Mutating a minibinder against the hemin receptor

Target, the hemin receptor: MLNMYSEWRRQLPYLVHTNRELGLMLRGTKPLAYFSDFVGHEPDICIRYWRMFDRHVAEGRFIRRELIEACPGAPQLEYRMLFYTLPGSEWRVDAMLALLGESGAWSDDRERRFGELLGYESWQIDYWLTHGRSLADA

Starting binder: MLTKEELAKKLIEYIQSKGFSPSDFLESLAADILFKIIKELGLKISAEELVIYRKIAKEIVEIVLASFKKTSKELLEKVKEYLSKL

Predicted starting complex, target first:
Amino acid sequence: MLNMYSEWRRQLPYLVHTNRELGLMLRGTKPLAYFSDFVGHEPDICIRYWRMFDRHVAEGRFIRRELIEACPGAPQLEYRMLFYTLPGSEWRVDAMLALLGESGAWSDDRERRFGELLGYESWQIDYWLTHGRSLADA
Amino acid sequence: MLTKEELAKKLIEYIQSKGFSPSDFLESLAADILFKIIKELGLKISAEELVIYRKIAKEIVEIVLASFKKTSKELLEKVKEYLSKL
């Protein structure tokens, strides 16, 4: 049916962090969650989800950082890059911004670095780089 | 303003040239790619157009990610089938 992306995720030998970021961060196993969207056009469910993170920020369990980028040629559009980190993991925000800002193709090296910053384990990243992309052909 | 097919072609080309990660939040990935296309092409779009483009972008990204190893031509055929149902 329409959501073939969801089917390949079920074939992985691990759970992706998508939609599980809050629980993983509360357990201390995920040091960084990253979200992005157009300012003022965020789905209500995303705003409600981020409000849950913001409560933990207020209580000192998470640290919030954001960057807002204007869209040239569309001055009414602003783009928000939103980060939540565990205390002691703030450096991951700067590393992620640097990674996202690199020019050139998205290499296997960049894919690995992205997954590492988000708190994926090395074997999960290895599996994705080796096998995950071929699941779309099955 | 791009047609739905022109938007689809740009999304496919962008994903195939940049790559993607299974760790991406799907809504953020679609929005990120759309933002970069708007920025690169200097598109002027309204708030109403953004809503439409985001919906299409999310569906096309899902199609592309499900068929990542397909060629750009094969992906465009799958996307055209989706667009014909809109």

All structures and binding effects here are model predictions, so experiments might show something different.

1. Binder Asp32 makes a backbone hydrogen bond to target Tyr79, while Arg54 forms a salt bridge with target Asp37 and bonds to the His41 backbone. Is binding impaired by Asp32Tyr with Arg54Lys? Prediction: Not at all; it is greatly enhanced, and this mutant becomes the baseline. Tyr32 rests against target Leu100, and Lys54 keeps arginine's interactions while adding target Phe38, although binder Lys39 loses its salt bridge to target Glu69. Extra nonpolar contact may explain the gain, but neither mutation can be credited alone.

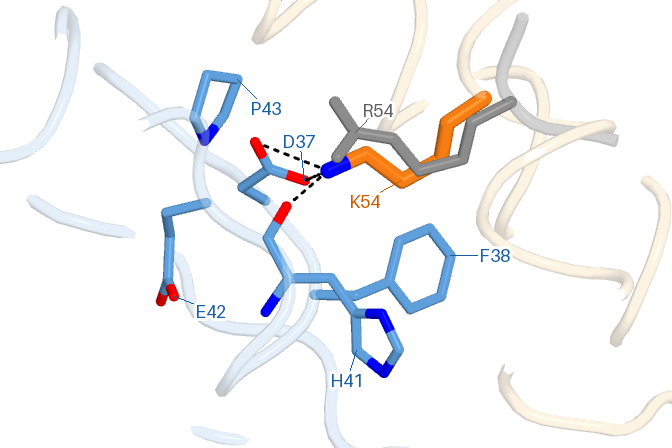
Arg54Lys near target Asp37, Phe38 and His41, with the old side chain gray, the new one orange and target residues blue. In every panel, a dashed line is a polar contact in that particular model; the description keeps to bonds found in a majority of the models.

2. Binder Lys54 engages target Asp37, Phe38 and His41, whereas Ser67 has no lasting contact. Is Lys54Ile with Ser67Ala likely to harm binding? Prediction: No, it is likely neutral, and the baseline stays. Ile54 gives up the polar bonds but lies against target Phe38 and His41, and Ala67 remains free. Nonpolar packing may compensate for the salt bridge.

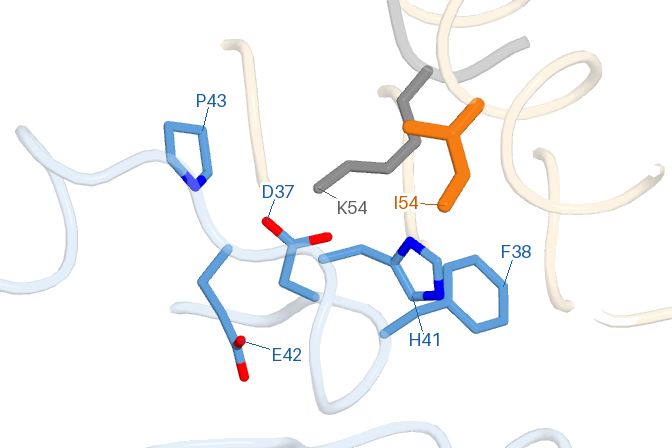
Lys54Ile beside target Asp37, Phe38 and His41.

3. Binder Leu65 touches target Tyr5 and Trp8, bonding to the latter through its backbone; Lys78 has no stable partner. Which binds more tightly, the baseline or the mutant with Leu65Phe and Lys78Phe? Prediction: The baseline does. Phe65 still meets both rings but loses the hydrogen bond, and Phe78 gains nothing. The bulkier residue at 65 may shift the backbone, though either mutation could be responsible.

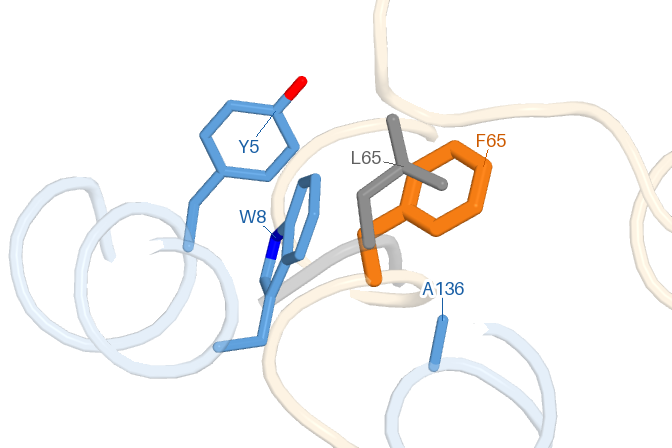
Leu65Phe with target Tyr5, Trp8 and Ala136.

4. Binder Lys18 lies against target Trp106, and Leu43 grazes target Gly73 and Ala74. Is binding impaired by Lys18Glu with Leu43Ile? Prediction: Yes, it is impaired, so both are dropped. Glu18 trades packing on target Trp106 for a bond between backbones, Ile43 brushes target Ala74, and binder Phe68 leaves target Trp8. Reduced contact with these tryptophans is a plausible cause.

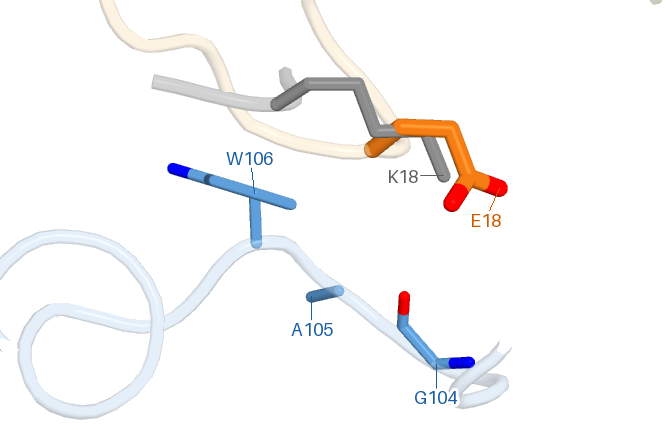
Lys18Glu near target Gly104, Ala105 and Trp106.

5. In the binder's third helix, Glu62 touches target Tyr5, and Leu65 meets both Tyr5 and Trp8. Is Glu62Ala with Leu65Arg likely to be harmful? Prediction: No, likely neutral, and the baseline is kept. Ala62 loses contact, while Arg65 retains target Trp8 but approaches the like charge of target Arg9. This part of the interface seems to tolerate some lost packing.

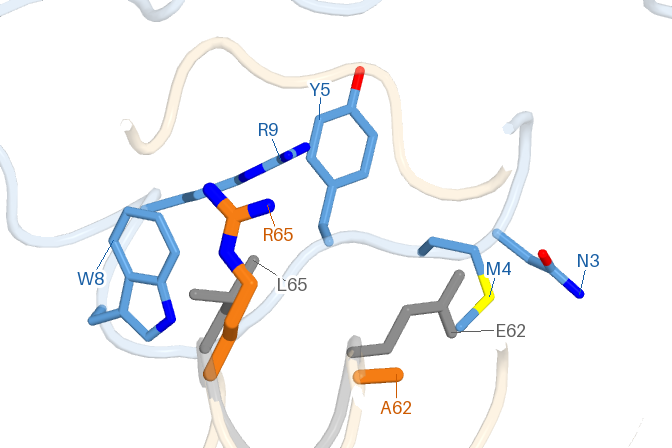
Leu65Arg and Glu62Ala with target Tyr5, Trp8 and Arg9.

6. Binder loop residue Phe25 sits against target Phe35 and Cys46, and Val51 just reaches target His41. Compare the mutant carrying Phe25Asn and Val51Lys with the baseline: which binds more tightly? Prediction: The mutant, which becomes the baseline. Asn25 only skims target Thr18, Glu21, Tyr34 and Phe35, and Lys51 still hardly meets target His41. These contacts do not explain the improvement.

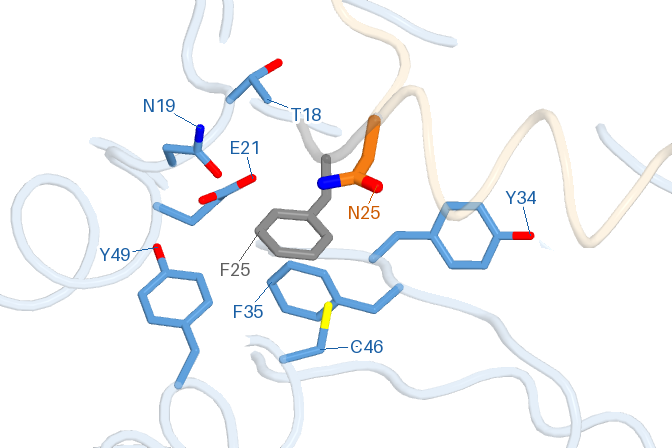
Phe25Asn among target Thr18, Glu21, Tyr34, Phe35 and Cys46.

7. Binder Glu27 is near the like charge of target Asp37. Its neighbor Ser28 touches target Phe35 and Ser36, bonding to Ser36 through both backbone and side chain. Is binding impaired by Glu27Ser with Ser28Pro? Prediction: Yes, severely, and the pair is discarded. Ser27 has no lasting contact, and Pro28 keeps only the Phe35 packing and the backbone bond. Proline lacks a hydroxyl and restricts the backbone, so it may unsettle the binder's second helix, though its effect is not isolated.

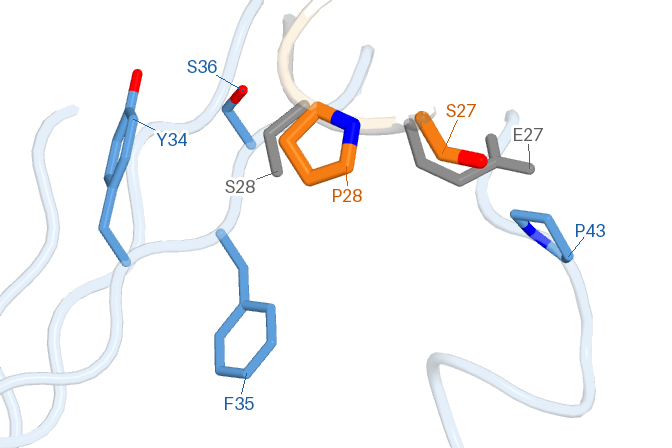
Ser28Pro and Glu27Ser near target Tyr34, Phe35, Ser36 and Pro43.

8. Binder Pro22 nestles against target Trp8, Val16 and Trp128, with a backbone bond to Tyr120, while binder Ser28 holds target Phe35 and Ser36. Is Pro22Ile with Ser28His likely to harm binding? Prediction: No, likely neutral; the baseline stands. Ile22 contacts target Tyr120 and Trp128 and makes a backbone bond to Glu111. His28 keeps serine's packing partners and its bond to the target Ser36 backbone, which may be why histidine is tolerated.

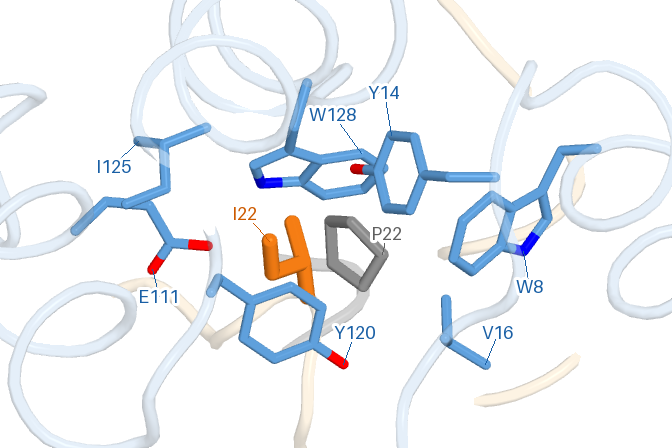
Pro22Ile among target Trp8, Val16, Glu111, Tyr120 and Trp128.

9. Binder Gly19 grazes target Trp106, and Lys69 leans on target Ser134. Which binds more tightly, the baseline or the mutant with Gly19Leu and Lys69His? Prediction: Neither; they look equivalent, so the baseline remains. Leu19 reaches target Arg133, while His69 only brushes target Ser134 and Leu135. A gain and a loss along one target loop may cancel.

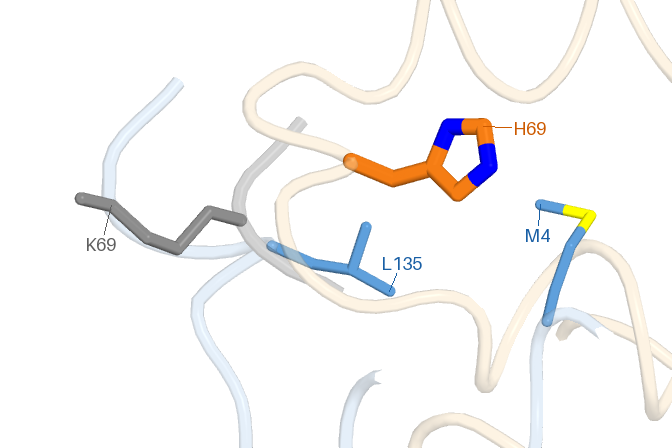
Lys69His near target Met4 and Leu135, with the old binder overlaid on the new pose.

10. Binder Ser21 bonds to target Glu111 through both side chain and backbone, whereas Leu29 has no regular partner. Is binding impaired by Ser21His with Leu29Lys? Prediction: No, it is preserved, though neither is adopted. His21 keeps the backbone bond, adds a bond to target Tyr14 and meets target Tyr120 and Trp128; Lys29 reaches target Phe114. These contacts may merely replace what serine's hydroxyl provides.

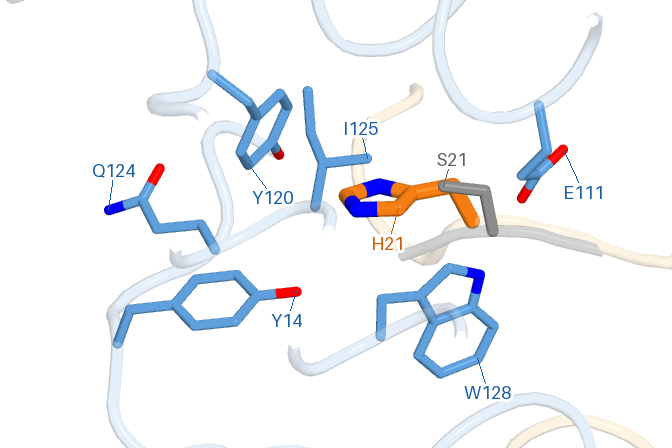
Ser21His with target Tyr14, Glu111, Tyr120 and Trp128.

11. Binder Ser17 skims target Ala105 and Trp106, while Tyr32 touches target Tyr79 and bonds to the Leu100 backbone. Is Ser17Glu with Tyr32Met likely to be harmful? Prediction: No, likely neutral, leaving the baseline unchanged. Glu17 just reaches target Ala105, and Met32 rests on target Leu100. A sizable nonpolar side chain may suffice at 32, without tyrosine's hydrogen bond.

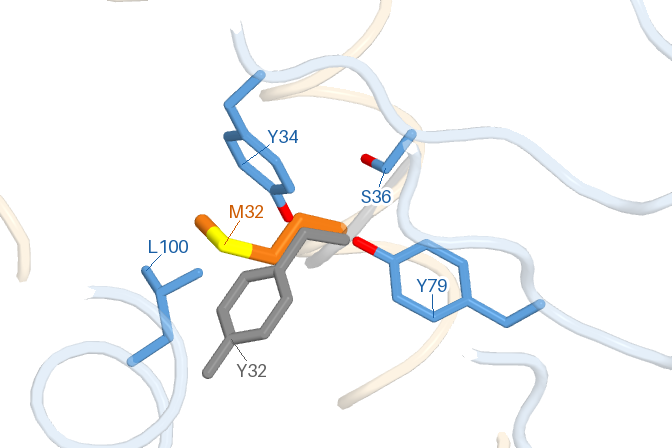
Tyr32Met beside target Tyr34, Ser36, Tyr79 and Leu100.

12. In this baseline, binder Ser67 brushes target Ala136 and Lys78 contacts target Met4. Does the baseline or the mutant with Ser67Val and Lys78Met bind more tightly? Prediction: Neither; they look alike, and the baseline is retained. Neither new side chain stays in touch with the target, suggesting that the old contacts contribute little.

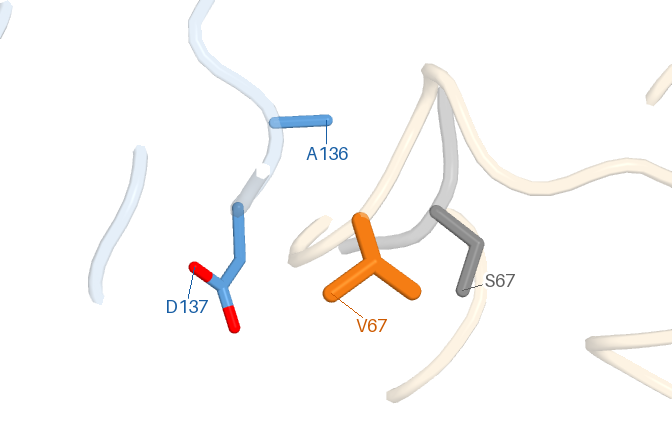
Ser67Val near target Ala136 and Asp137.

13. Binder Lys44 lightly touches target Gly73, and Ile63 makes no lasting contact. Is binding impaired by Lys44Asn with Ile63Tyr? Prediction: No, it is preserved, and the baseline stays. Asn44 grazes target Gly73 and Ala74, and Tyr63 grazes target Met4. Such glancing contacts probably add too little to matter.

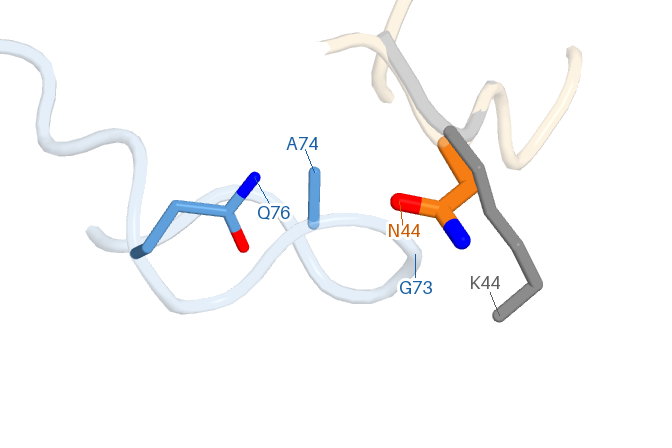
Lys44Asn beside target Gly73, Ala74 and Gln76.

14. Binder Phe35 sits among target Phe38, Glu69, Cys71 and Tyr79, while binder Glu62 touches target Tyr5. Is Phe35Trp with Glu62Met likely to harm binding? Prediction: No, likely neutral, and neither is carried forward. Trp35 keeps those partners, adds target Ala70 and hydrogen-bonds to Glu69; Met62 moves to target Met1 and Leu2. The site seems to accept a larger ring without an evident reward.

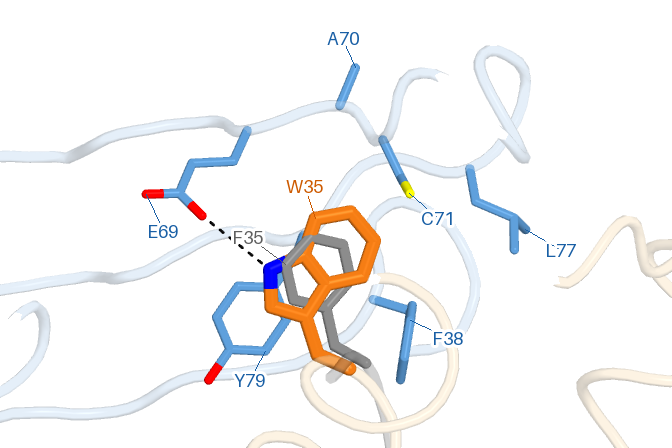
Phe35Trp among target Phe38, Glu69, Ala70, Cys71 and Tyr79.

15. Binder Ser17 hardly reaches target Ala105 and Trp106, while binder Ile38 lies against target Phe38 and Cys71. Compare the mutant carrying Ser17Trp and Ile38Met with the baseline: which binds more tightly? Prediction: The mutant, which becomes the baseline. Trp17 presses against target Trp106 and bonds to the Gly104 backbone, while Met38 keeps isoleucine's partners. The indole, offering both a broad surface and a hydrogen-bond donor, is a plausible contributor, but flexible methionine may also fit better.

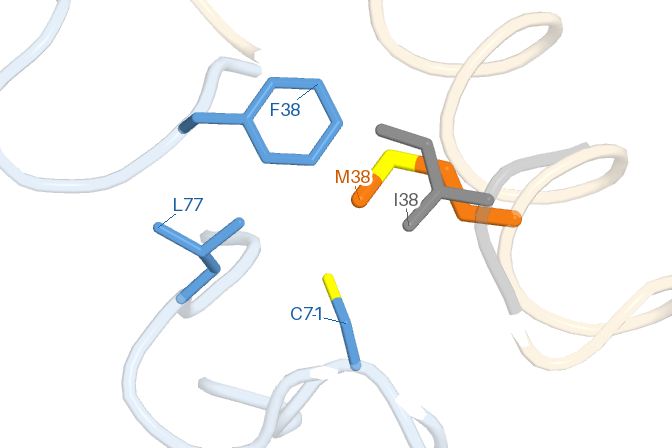
Ile38Met with target Phe38, Cys71 and Leu77.

16. Binder Phe35 contacts target Phe38, Glu69, Cys71 and Tyr79, and binder Leu50 fits against target Phe38, His41 and Leu77. Is binding impaired by Phe35Trp with Leu50Arg? Prediction: Yes, greatly, so the baseline stands. Arg50 bonds to target His41 and the Gln76 backbone but leaves Phe38, and Trp35 loses target Cys71. Binder Ile45 and Lys54 also lose target Leu77 and Phe38, respectively. Since mutant 14 tolerates Trp35, the likelier cause is arginine's charge disrupting a nonpolar cluster.

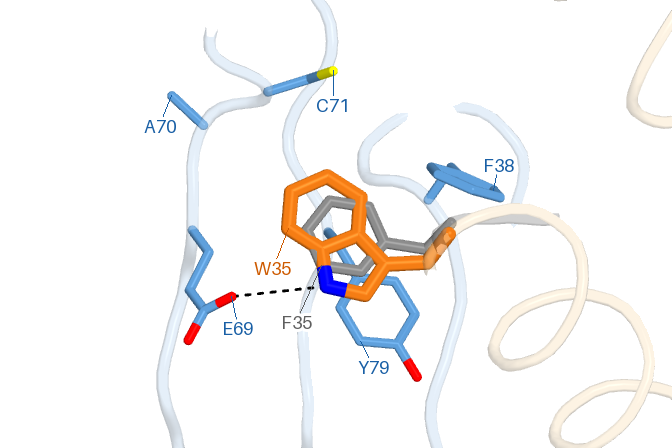
Phe35Trp beside target Phe38, Glu69, Cys71 and Tyr79.

17. Binder Leu43 skims target Gly73 and Ala74, and binder Ala47 skims target His41 and Leu77. Is Leu43Phe with Ala47Asn likely to be harmful? Prediction: Yes, likely very harmful, and both are dropped. Phe43 only brushes target Gly73. Asn47 bonds to target His41, but binder Lys51 loses its packing there, and Ile45 loses target Leu77. The larger side chains may displace their neighbors, at a cost the new bond cannot repay.

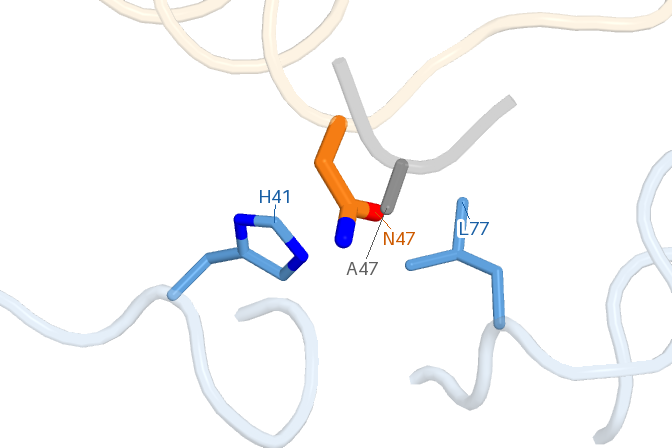
Ala47Asn near target His41 and Leu77.

18. Binder Phe20 just reaches target Arg133, and Leu43 grazes target Gly73 and Ala74. Which binds more tightly, the baseline or the mutant with Phe20Asn and Leu43Gln? Prediction: The baseline, by a wide margin. Asn20 faintly touches target Glu111 and Trp128, and Gln43 brushes target Pro72. The contacts do not account for the loss; these nonpolar loop residues may instead support the binder's own fold.

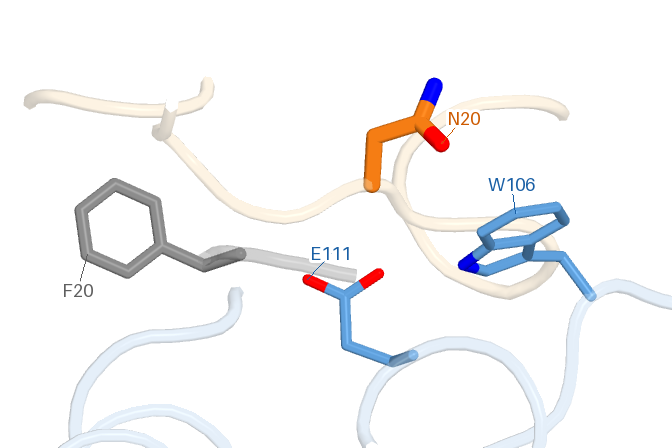
Phe20Asn near target Trp106 and Glu111, with the old binder overlaid on the new pose.

19. Binder Lys44 now rests on target Gly73, and Lys70 grazes target Ala136. Is binding impaired by Lys44Arg with Lys70Arg? Prediction: Yes, it is impaired, and the lysines stay. Arg44 keeps the same partner, and Arg70 brushes target Leu135. Charge is conserved, and the contacts offer no clear explanation.

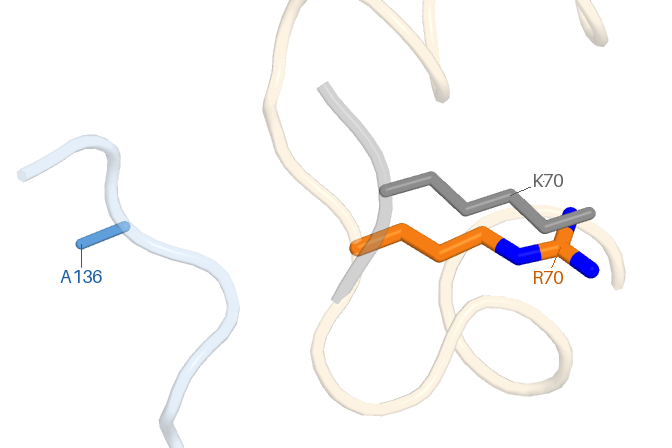
Lys70Arg beside target Ala136.

The best design is mutant 15, predicted to bind far better than the start. It carries Ser17Trp, Phe25Asn, Asp32Tyr, Ile38Met, Val51Lys and Arg54Lys.

Final binder: MLTKEELAKKLIEYIQWKGFSPSDNLESLAAYILFKIMKELGLKISAEELKIYKKIAKEIVEIVLASFKKTSKELLEKVKEYLSKL

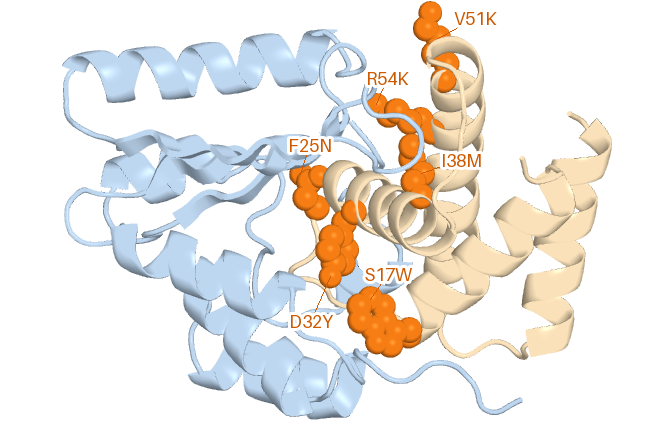
The final complex, with the target pale blue, the binder pale orange and side chains that differ from the start as orange spheres.

The predictions favor nonpolar cover for target Phe38, Cys71 and Leu77, supplied by binder Leu34, an aromatic ring at 35, Met38, Ile45 and Leu50. Nearby, they favor a side chain at binder position 28 that can bond to the target Ser36 backbone, tyrosine or methionine at 32 against target Leu100, and lysine at 54 beside target Asp37 and Phe38, although isoleucine also serves. Binder Trp17 and Lys18 suit target Trp106. Binder Asn25 and Lys51 are favored as a pair, for unclear reasons.

The predictions argue against proline at binder position 28, arginine at 50 and glutamate at 18, and for keeping Phe20, Leu43 and Ala47. They also disfavor phenylalanines at 65 and 78 together, and arginines at 44 and 70 together. Each warning rests on paired mutations, so individual blame is uncertain. Overall, they favor preserving the central nonpolar packing over adding hydrogen bonds at its expense.